How does a small protein grip a surface that is oily in one place and charged right beside it? This site on a head-tail adaptor protein from Alphaproteobacteria sets proline, glycine, leucines and phenylalanines among several arginines. A binder must cover nonpolar atoms without leaving nearby polar groups stripped of water and short of partners.

The target sequence is: MALIFLDPGLLRRRVRLEAAVAVPDGSGGIRQSFGEVAELSAHVEPVSAEVQERFAAREGRVTHRVICRFRPDVVRGMAFVFQGRRLAIRTVHDPDESERFLVCRCEEEA

The starting design, a 76-residue minibinder, is: RNLLAALDRPDLRAFLTRIFSRIGLSLDEAVELVRRNPEFAERFASAVRFFDSGPDPATIEENIEVWADYFREALQ

Modelled complex:
Amino acid sequence: MALIFLDPGLLRRRVRLEAAVAVPDGSGGIRQSFGEVAELSAHVEPVSAEVQERFAAREGRVTHRVICRFRPDVVRGMAFVFQGRRLAIRTVHDPDESERFLVCRCEEEA
Amino acid sequence: RNLLAALDRPDLRAFLTRIFSRIGLSLDEAVELVRRNPEFAERFASAVRFFDSGPDPATIEENIEVWADYFREALQ
Repeated sequence: MALIFLDPGLLRRRVRLEAAVAVPDGSGGIRQSFGEVAELSAHVEPVSAEVQERFAAREGRVTHRVICRFRPDVVRGMAFVFQGRRLAIRTVHDPDESERFLVCRCEEEA
Repeated sequence: RNLLAALDRPDLRAFLTRIFSRIGLSLDEAVELVRRNPEFAERFASAVRFFDSGPDPATIEENIEVWADYFREALQ
């Protein structure tokens, strides 16, 4: 695979990276909450309706692709939050394994 | 070219100077590269367009290294 080089001008949307946190609910139980891990700049693009239908048939629903600077703590189960929208991270990969960028396939939560 | 007119703007000049300092280039050296290296000139134009779009200050600070790497790649 050839090196992938991204125009940094695309990394312009501020998003909040959140992780699931188990929190006591005050009555002896646990509820899931989300805590902010970081705020970062990313490229967020929707996946076409045709591609969304293909993913839904195979892999679950993928609605967006999010590209950000490499960091080791971005994993499946986290989410990107921006403009009141929450994009759950379904897959994460380093497209050329150079530790420069991550490509995240995400599902927007209804 | 009009690209070098960007250096007459103090805020943009400061942004570009920060990037170029990370890769060991003076502003004068960068100007010369814009004139004779088409790939470098294209990346310079991209940086100017990015800055002109009014990015969040945090985006600017966070990505200085990414911009530096982008320019460095044009010299490889």

All structures and binding effects here are computed, so experiments might show otherwise. The starting binder meets the target with its fourth and fifth helices and the loop between them. Its Phe50, Val66, Trp67 and Tyr70 gather around target Pro8 and Gly9, while its Glu62 and Glu73 pair with target Arg14 and Arg100, respectively.

## Step 1: N63E and D69E

In the binder's fifth helix, Asn63 grazes target Leu11 and Ser41, while Asp69 has no lasting contact. Following N63E and D69E, how does binding compare with the start?

It is predicted to be far worse, with no reliable placement on the target, so the starting design remains the running best. A charge beside the target's leucine may be costly, though the two replacements cannot be separated.

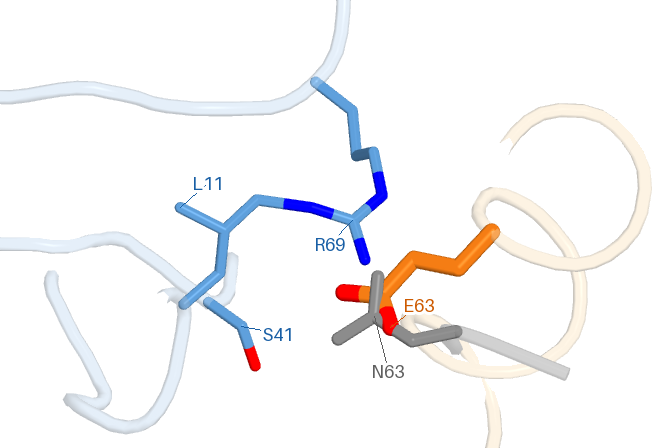
N63E is shown with target Leu11, Ser41 and Arg69, the old side chain in gray, the new in orange and the target in blue. These views use one predicted model apiece and draw its polar contacts as dashes; the text counts only contacts that most of the models share.

## Step 2: D56S and E73D

The binder's loop residue Asp56 rests against target Arg14, and its Glu73 touches target Phe5 and pairs with Arg100. Do D56S and E73D strengthen, weaken or preserve binding?

They weaken it, by this prediction, and are dropped. No dependable complex emerges, so contacts cannot show which shortened side chain matters.

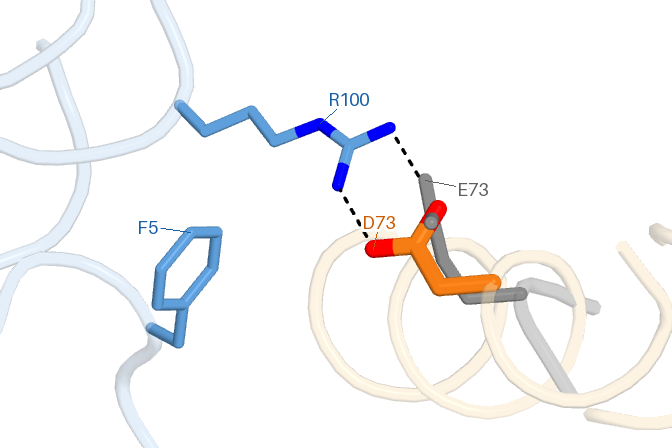
E73D is shown with target Phe5 and Arg100.

## Step 3: A58E and V66D

Binder Ala58 brushes target Arg14, while binder Val66 nestles against target Pro8, Arg69 and Phe101. What affinity change is expected from A58E with V66D?

A large decrease is predicted, and the docking becomes uncertain. Burying a carboxylate against proline and phenylalanine is a plausible penalty, although A58E may contribute.

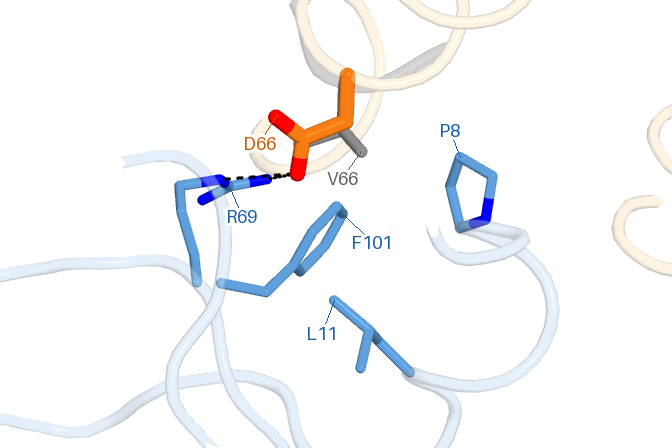
V66D is shown among target Pro8, Leu11, Arg69 and Phe101.

## Step 4: V66A and E73D

V66A trims that same valine beside target Pro8, and E73D again shortens the glutamate reaching target Phe5 and Arg100. Is this pair neutral for binding?

No, it is predicted to be beneficial, and it becomes the running best. Binder Ala66 keeps target Pro8 and Arg69 but releases Phe101, and binder Asp73 keeps only its salt bridge. Meanwhile, binder Asn63 settles against target Leu11, and binder Asp69 adds a second salt bridge to target Arg100. Smaller side chains may let the helix sit closer.

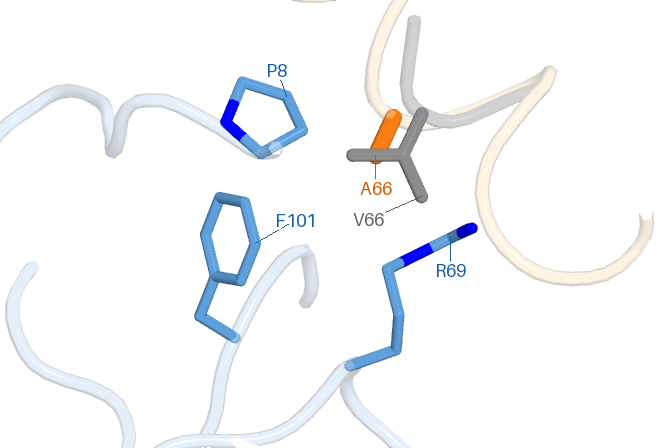
V66A is shown with target Pro8, Arg69 and Phe101.

## Step 5: P55V and D56S

In the binder's loop, Pro55 has no regular partner and Asp56 leans on target Arg14. Which way does binding move with P55V and D56S?

Downward, in the prediction. Binder Val55 reaches target Arg12, but Ser56 scarcely meets target Arg14, and the binder's Ser53 and Glu62 lose hydrogen bonds. D56S now appears in two losing pairs, suggesting that a negative charge near that Arg14 helps.

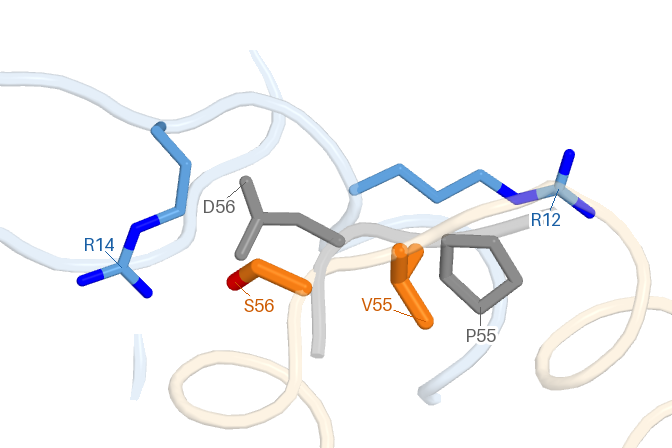
D56S and P55V are shown with target Arg12 and Arg14.

## Step 6: R43F and N63M

Arg43, in the binder's fourth helix, lies against target Phe5, and binder Asn63 against target Leu11. After R43F and N63M, how well does the design bind?

Probably far less well, as modelled, with no trustworthy arrangement to inspect. Both replacements trade polar groups for nonpolar ones, and this step alone cannot assign the blame.

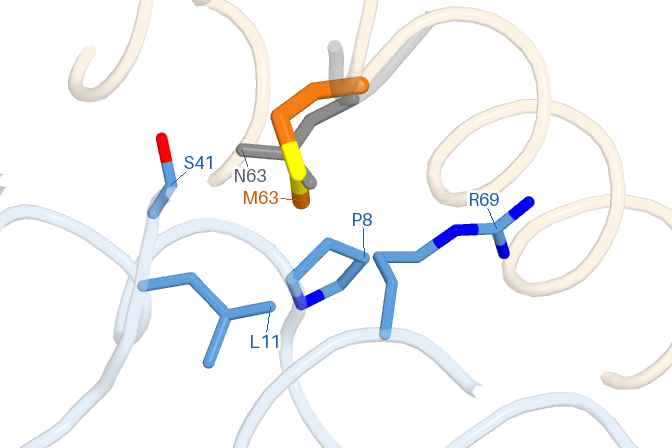
N63M is shown with target Pro8, Leu11, Ser41 and Arg69.

## Step 7: T59V and D69Q

Binder Thr59 hydrogen-bonds to target Ser41, and binder Asp69 pairs with target Arg100. Following T59V and D69Q, how does the design compare with the running best?

It is predicted to bind worse. Binder Val59, lacking a hydroxyl, touches target Arg12 and Arg14 instead, while binder Gln69 meets target Arg100 without a salt bridge. The new packing apparently fails to repay two lost polar interactions.

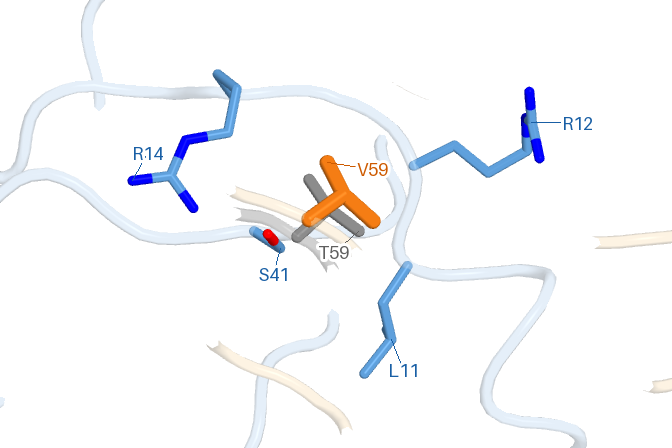
T59V is shown with target Leu11, Arg12, Arg14 and Ser41.

## Step 8: W67I and Y70R

Binder Trp67 covers target Pro8 and Gly9, and binder Tyr70 lies along the target from Phe5 to Pro8. Do W67I and Y70R strengthen, weaken or preserve binding?

They weaken it greatly, by this computed estimate, and the binder finds no convincing position. Aromatic faces suit proline rings and the exposed backbone of glycine, so removing two together may undo the central packing.

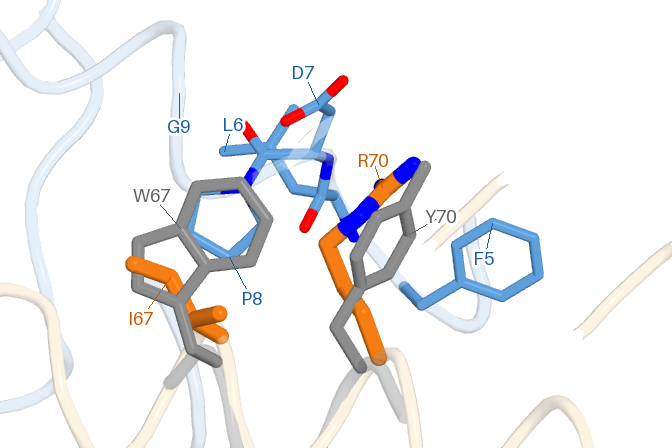
Y70R and W67I are overlaid on the earlier design beside target Phe5 through Gly9.

## Step 9: R49Q and F50Y

Binder Arg49 only skims target Arg12, while binder Phe50 sits on target Gly9. What is the expected affinity change for R49Q with F50Y?

A decrease is predicted. Binder Tyr50 adds contact with target Arg12 and a hydrogen bond to the backbone of target Leu11, but the binder's Thr59 and Glu62 lose their bonds to target Ser41 and Arg69, respectively. Although other bonds form, the rearranged network may be less favorable.

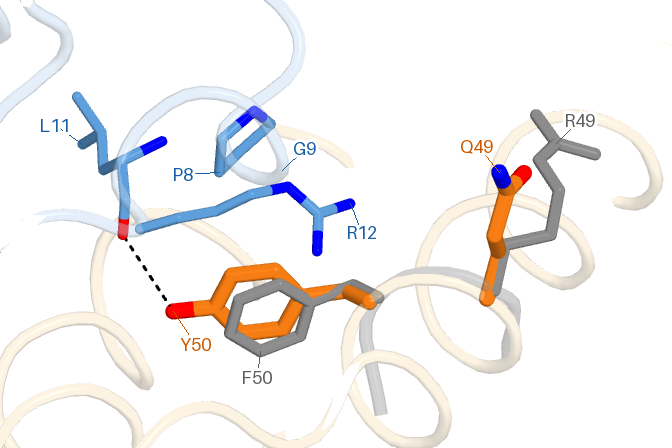
F50Y and R49Q are shown with target Pro8, Gly9, Leu11 and Arg12.

## Step 10: P55V and N63M

Binder Pro55 still lacks a consistent partner, and binder Asn63 touches target Leu11. Is combining P55V with N63M a neutral change?

No, the prediction is an improvement, and both enter the running best. Binder Val55 meets target Arg12, while binder Met63 spans target Pro8, Leu11 and Arg69, plausibly filling nonpolar space with its flexible chain. Each replacement appears earlier in a losing pair on the same background, which points toward D56S and R43F as the liabilities there.

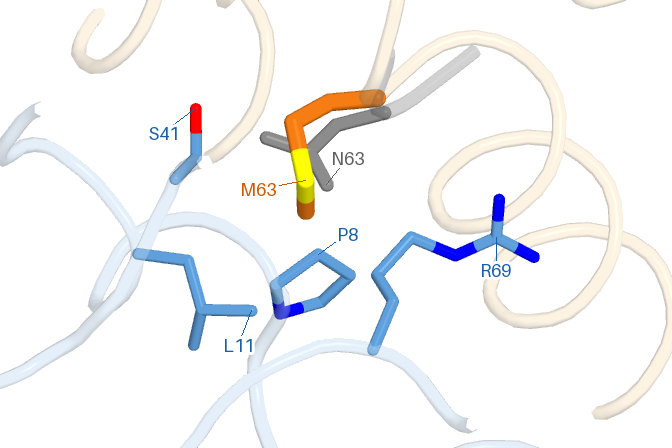
N63M is shown amid target Pro8, Leu11, Ser41 and Arg69.

## Step 11: F50M and E62Y

Binder Phe50 now touches target Gly9 and Arg12. Binder Glu62 pairs with target Arg14, rests on Leu40 and hydrogen-bonds to both the side chain and backbone of Ser41. Where does binding go with F50M and E62Y?

Sharply downward, as predicted, with no well-defined complex. Tyrosine cannot reproduce the carboxylate's network, a likely cost, though losing the phenylalanine ring may also matter.

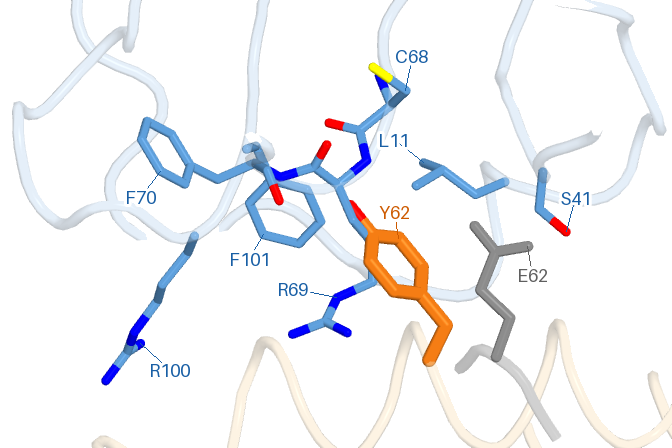
E62Y is overlaid on the earlier design near target Leu11, Ser41, Arg69, Arg100 and Phe101.

## Step 12: F50D and Y70I

Binder Phe50 covers target Gly9 and Arg12, and binder Tyr70 contacts target Asp7 and Pro8. After F50D and Y70I, how well does the design bind?

Probably much less well, according to the prediction, which leaves its placement unresolved. Aspartate is presumably a poor cover for glycine, especially near target Asp7, and branched isoleucine may fit Pro8 badly.

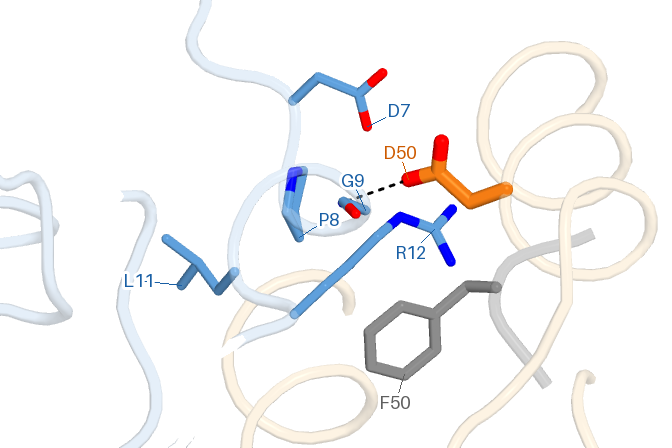
F50D is shown with target Asp7, Pro8, Gly9, Leu11 and Arg12.

## Step 13: V31A and T59D

Val31, in the binder's third helix, makes no sustained target contact, while binder Thr59 hydrogen-bonds to target Arg14 and Ser41. Following V31A and T59D, how does binding compare with the running best?

It is computed to be far worse, with no reliable contacts to explain why. Aspartate might disturb the network around binder Glu62, or alanine might loosen the binder's own fold.

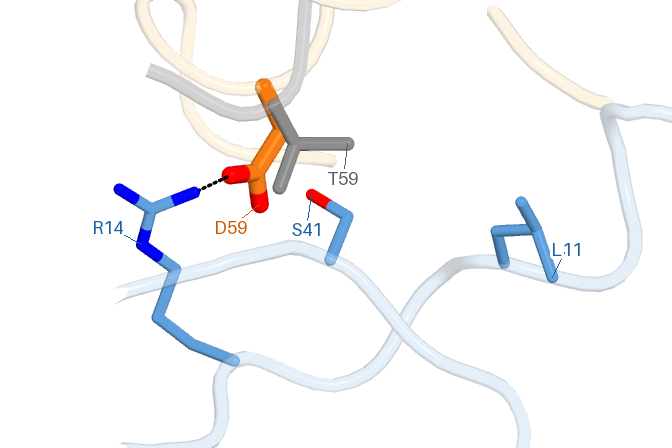
T59D is shown with target Leu11, Arg14 and Ser41.

## Step 14: S46Y and E62Y

Binder Ser46 hydrogen-bonds to target Asp7, and binder Glu62 links target Arg14 and Ser41. Do S46Y and E62Y strengthen, weaken or preserve binding?

They weaken it severely, by this prediction. Binder Tyr46 keeps the bond to Asp7, but binder Tyr62 loses the salt bridge and both bonds to Ser41, and binder Ala66 lifts off target Pro8 and Arg69. This second setback involving E62Y suggests that bulk cannot substitute for the carboxylate.

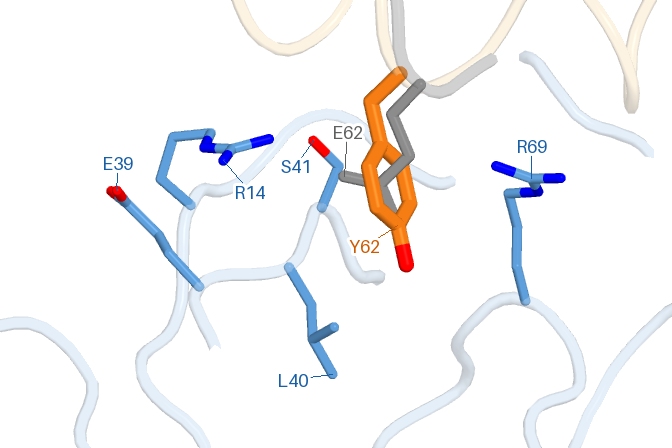
E62Y is shown with target Arg14, Glu39, Leu40, Ser41 and Arg69.

## Step 15: E65W and A66L

Binder Glu65 just reaches target Arg69, and binder Ala66 fits against target Pro8 and Arg69. What affinity change should we expect from E65W with A66L?

A large predicted decrease. Binder Trp65 finds no stable partner, and binder Leu66 touches target Pro8 and Phe101. The whole binder shifts, losing loop contacts with target Arg12 and Arg14. Leucine may wedge the helix outward, consistent with the earlier gain when this position shrinks.

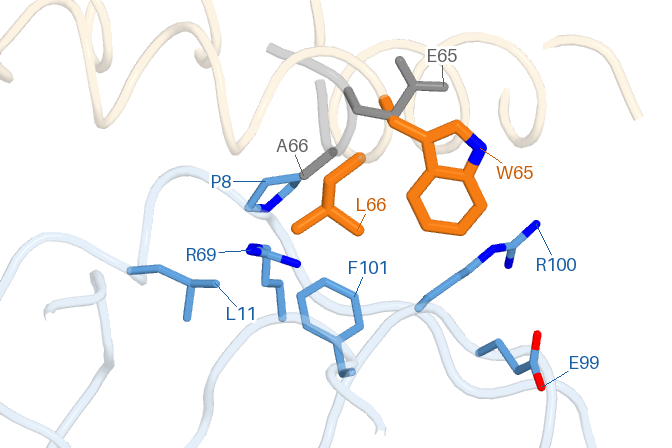
A66L and E65W are shown near target Pro8, Arg69, Arg100 and Phe101.

## Step 16: F50G and E62L

F50G removes the binder's ring over target Gly9 and Arg12, and E62L replaces the carboxylate held by target Arg14 and Ser41. Which direction does binding move?

Far downward, in the model. Binder Leu62 touches both former partners without polar bonds, and the backbone of binder Gly50 bonds to target Arg12. The binder shifts, bringing its Arg43 near the like-charged target Arg100. Losing two anchors probably outweighs the new contacts.

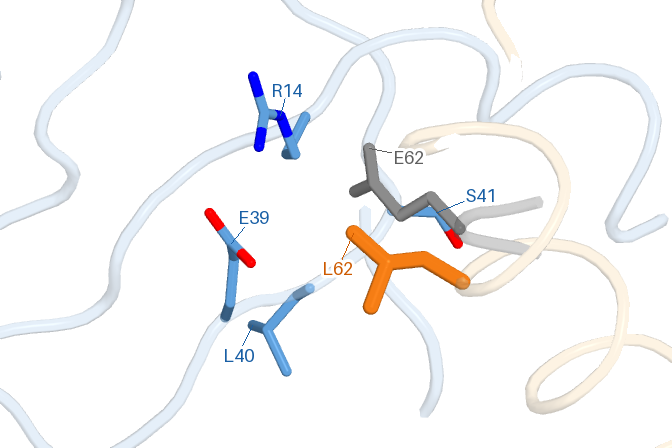
E62L is shown in an overlay with target Arg14, Glu39, Leu40 and Ser41.

## Step 17: E65D and Y70H

Binder Glu65 has only glancing contact with target Arg69, while binder Tyr70 rests on target Asp7 and Pro8. Are E65D and Y70H neutral together?

No, they are predicted to help, and they join the running best. Binder Asp65 still hardly reaches Arg69, and binder His70 keeps only Pro8. With nothing new formed, the contacts do not explain the gain.

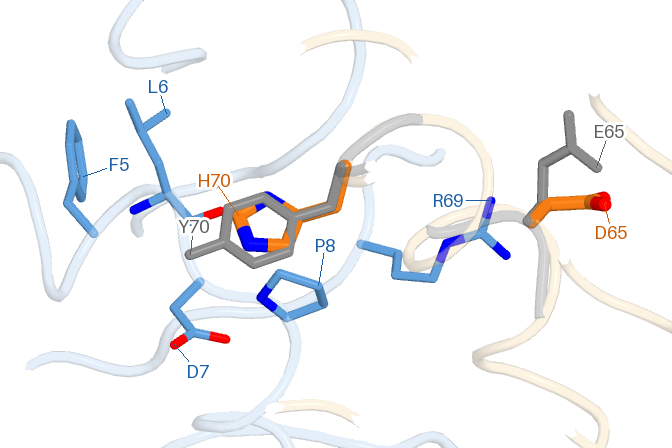
Y70H and E65D are shown with target Phe5 through Pro8 and Arg69.

## Step 18: E62D and H70N

Binder Glu62 engages target Arg14, Leu40, Ser41 and Arg69, and binder His70 touches target Pro8. After E62D and H70N, how well does the design bind?

Probably about as well as before, by prediction, so the running best stands. Binder Asp62 retains the salt bridge and one bond to Ser41, and binder Asn70 still meets Pro8, though binder Ser46 loses target Asp7. Charge seems to matter more than length at position 62, and position 70 apparently need not be aromatic.

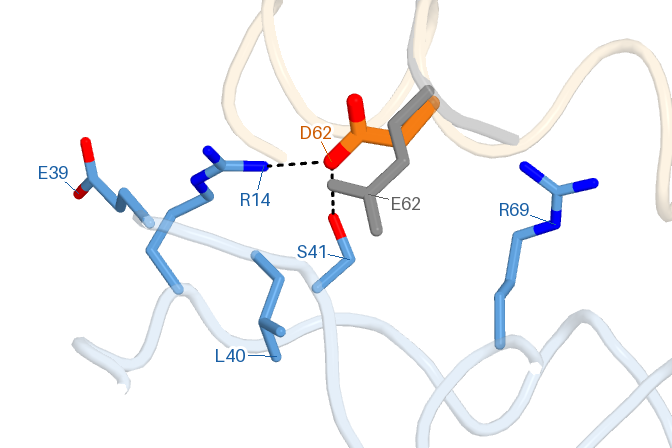
E62D is shown with target Arg14, Glu39, Leu40, Ser41 and Arg69.

## What this target wants

The overall best comes from step 17 and is predicted to bind far better than the start. It carries P55V, N63M, E65D, V66A, Y70H and E73D: RNLLAALDRPDLRAFLTRIFSRIGLSLDEAVELVRRNPEFAERFASAVRFFDSGVDPATIEEMIDAWADHFRDALQ

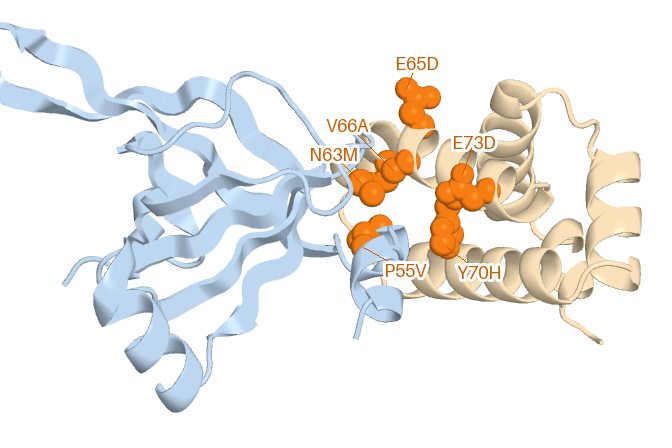
The final complex shows the target in pale blue and the binder in pale orange, with side chains that differ from the start as orange spheres.

The predictions favor a close-fitting nonpolar center over target Pro8, Gly9 and Leu11: aromatic Phe50 and Trp67, flexible Met63 and small Ala66 on the binder. Histidine suits binder position 70, where asparagine also appears tolerable, and valine at 55 reaches target Arg12.

Around that center, they favor polar partners. A carboxylate at binder position 62 and the hydroxyl of Thr59 engage target Arg14 and Ser41, with binder Asp56 alongside. The binder's Asp69 and Asp73 share target Arg100, and its Ser46 bonds to target Asp7.

They disfavor acids at binder positions 50, 63 and 66, bulk at 66, phenylalanine at 43, and giving up the charge at 56 or 62. Because every replacement comes paired with another, these preferences remain inferences about individual positions.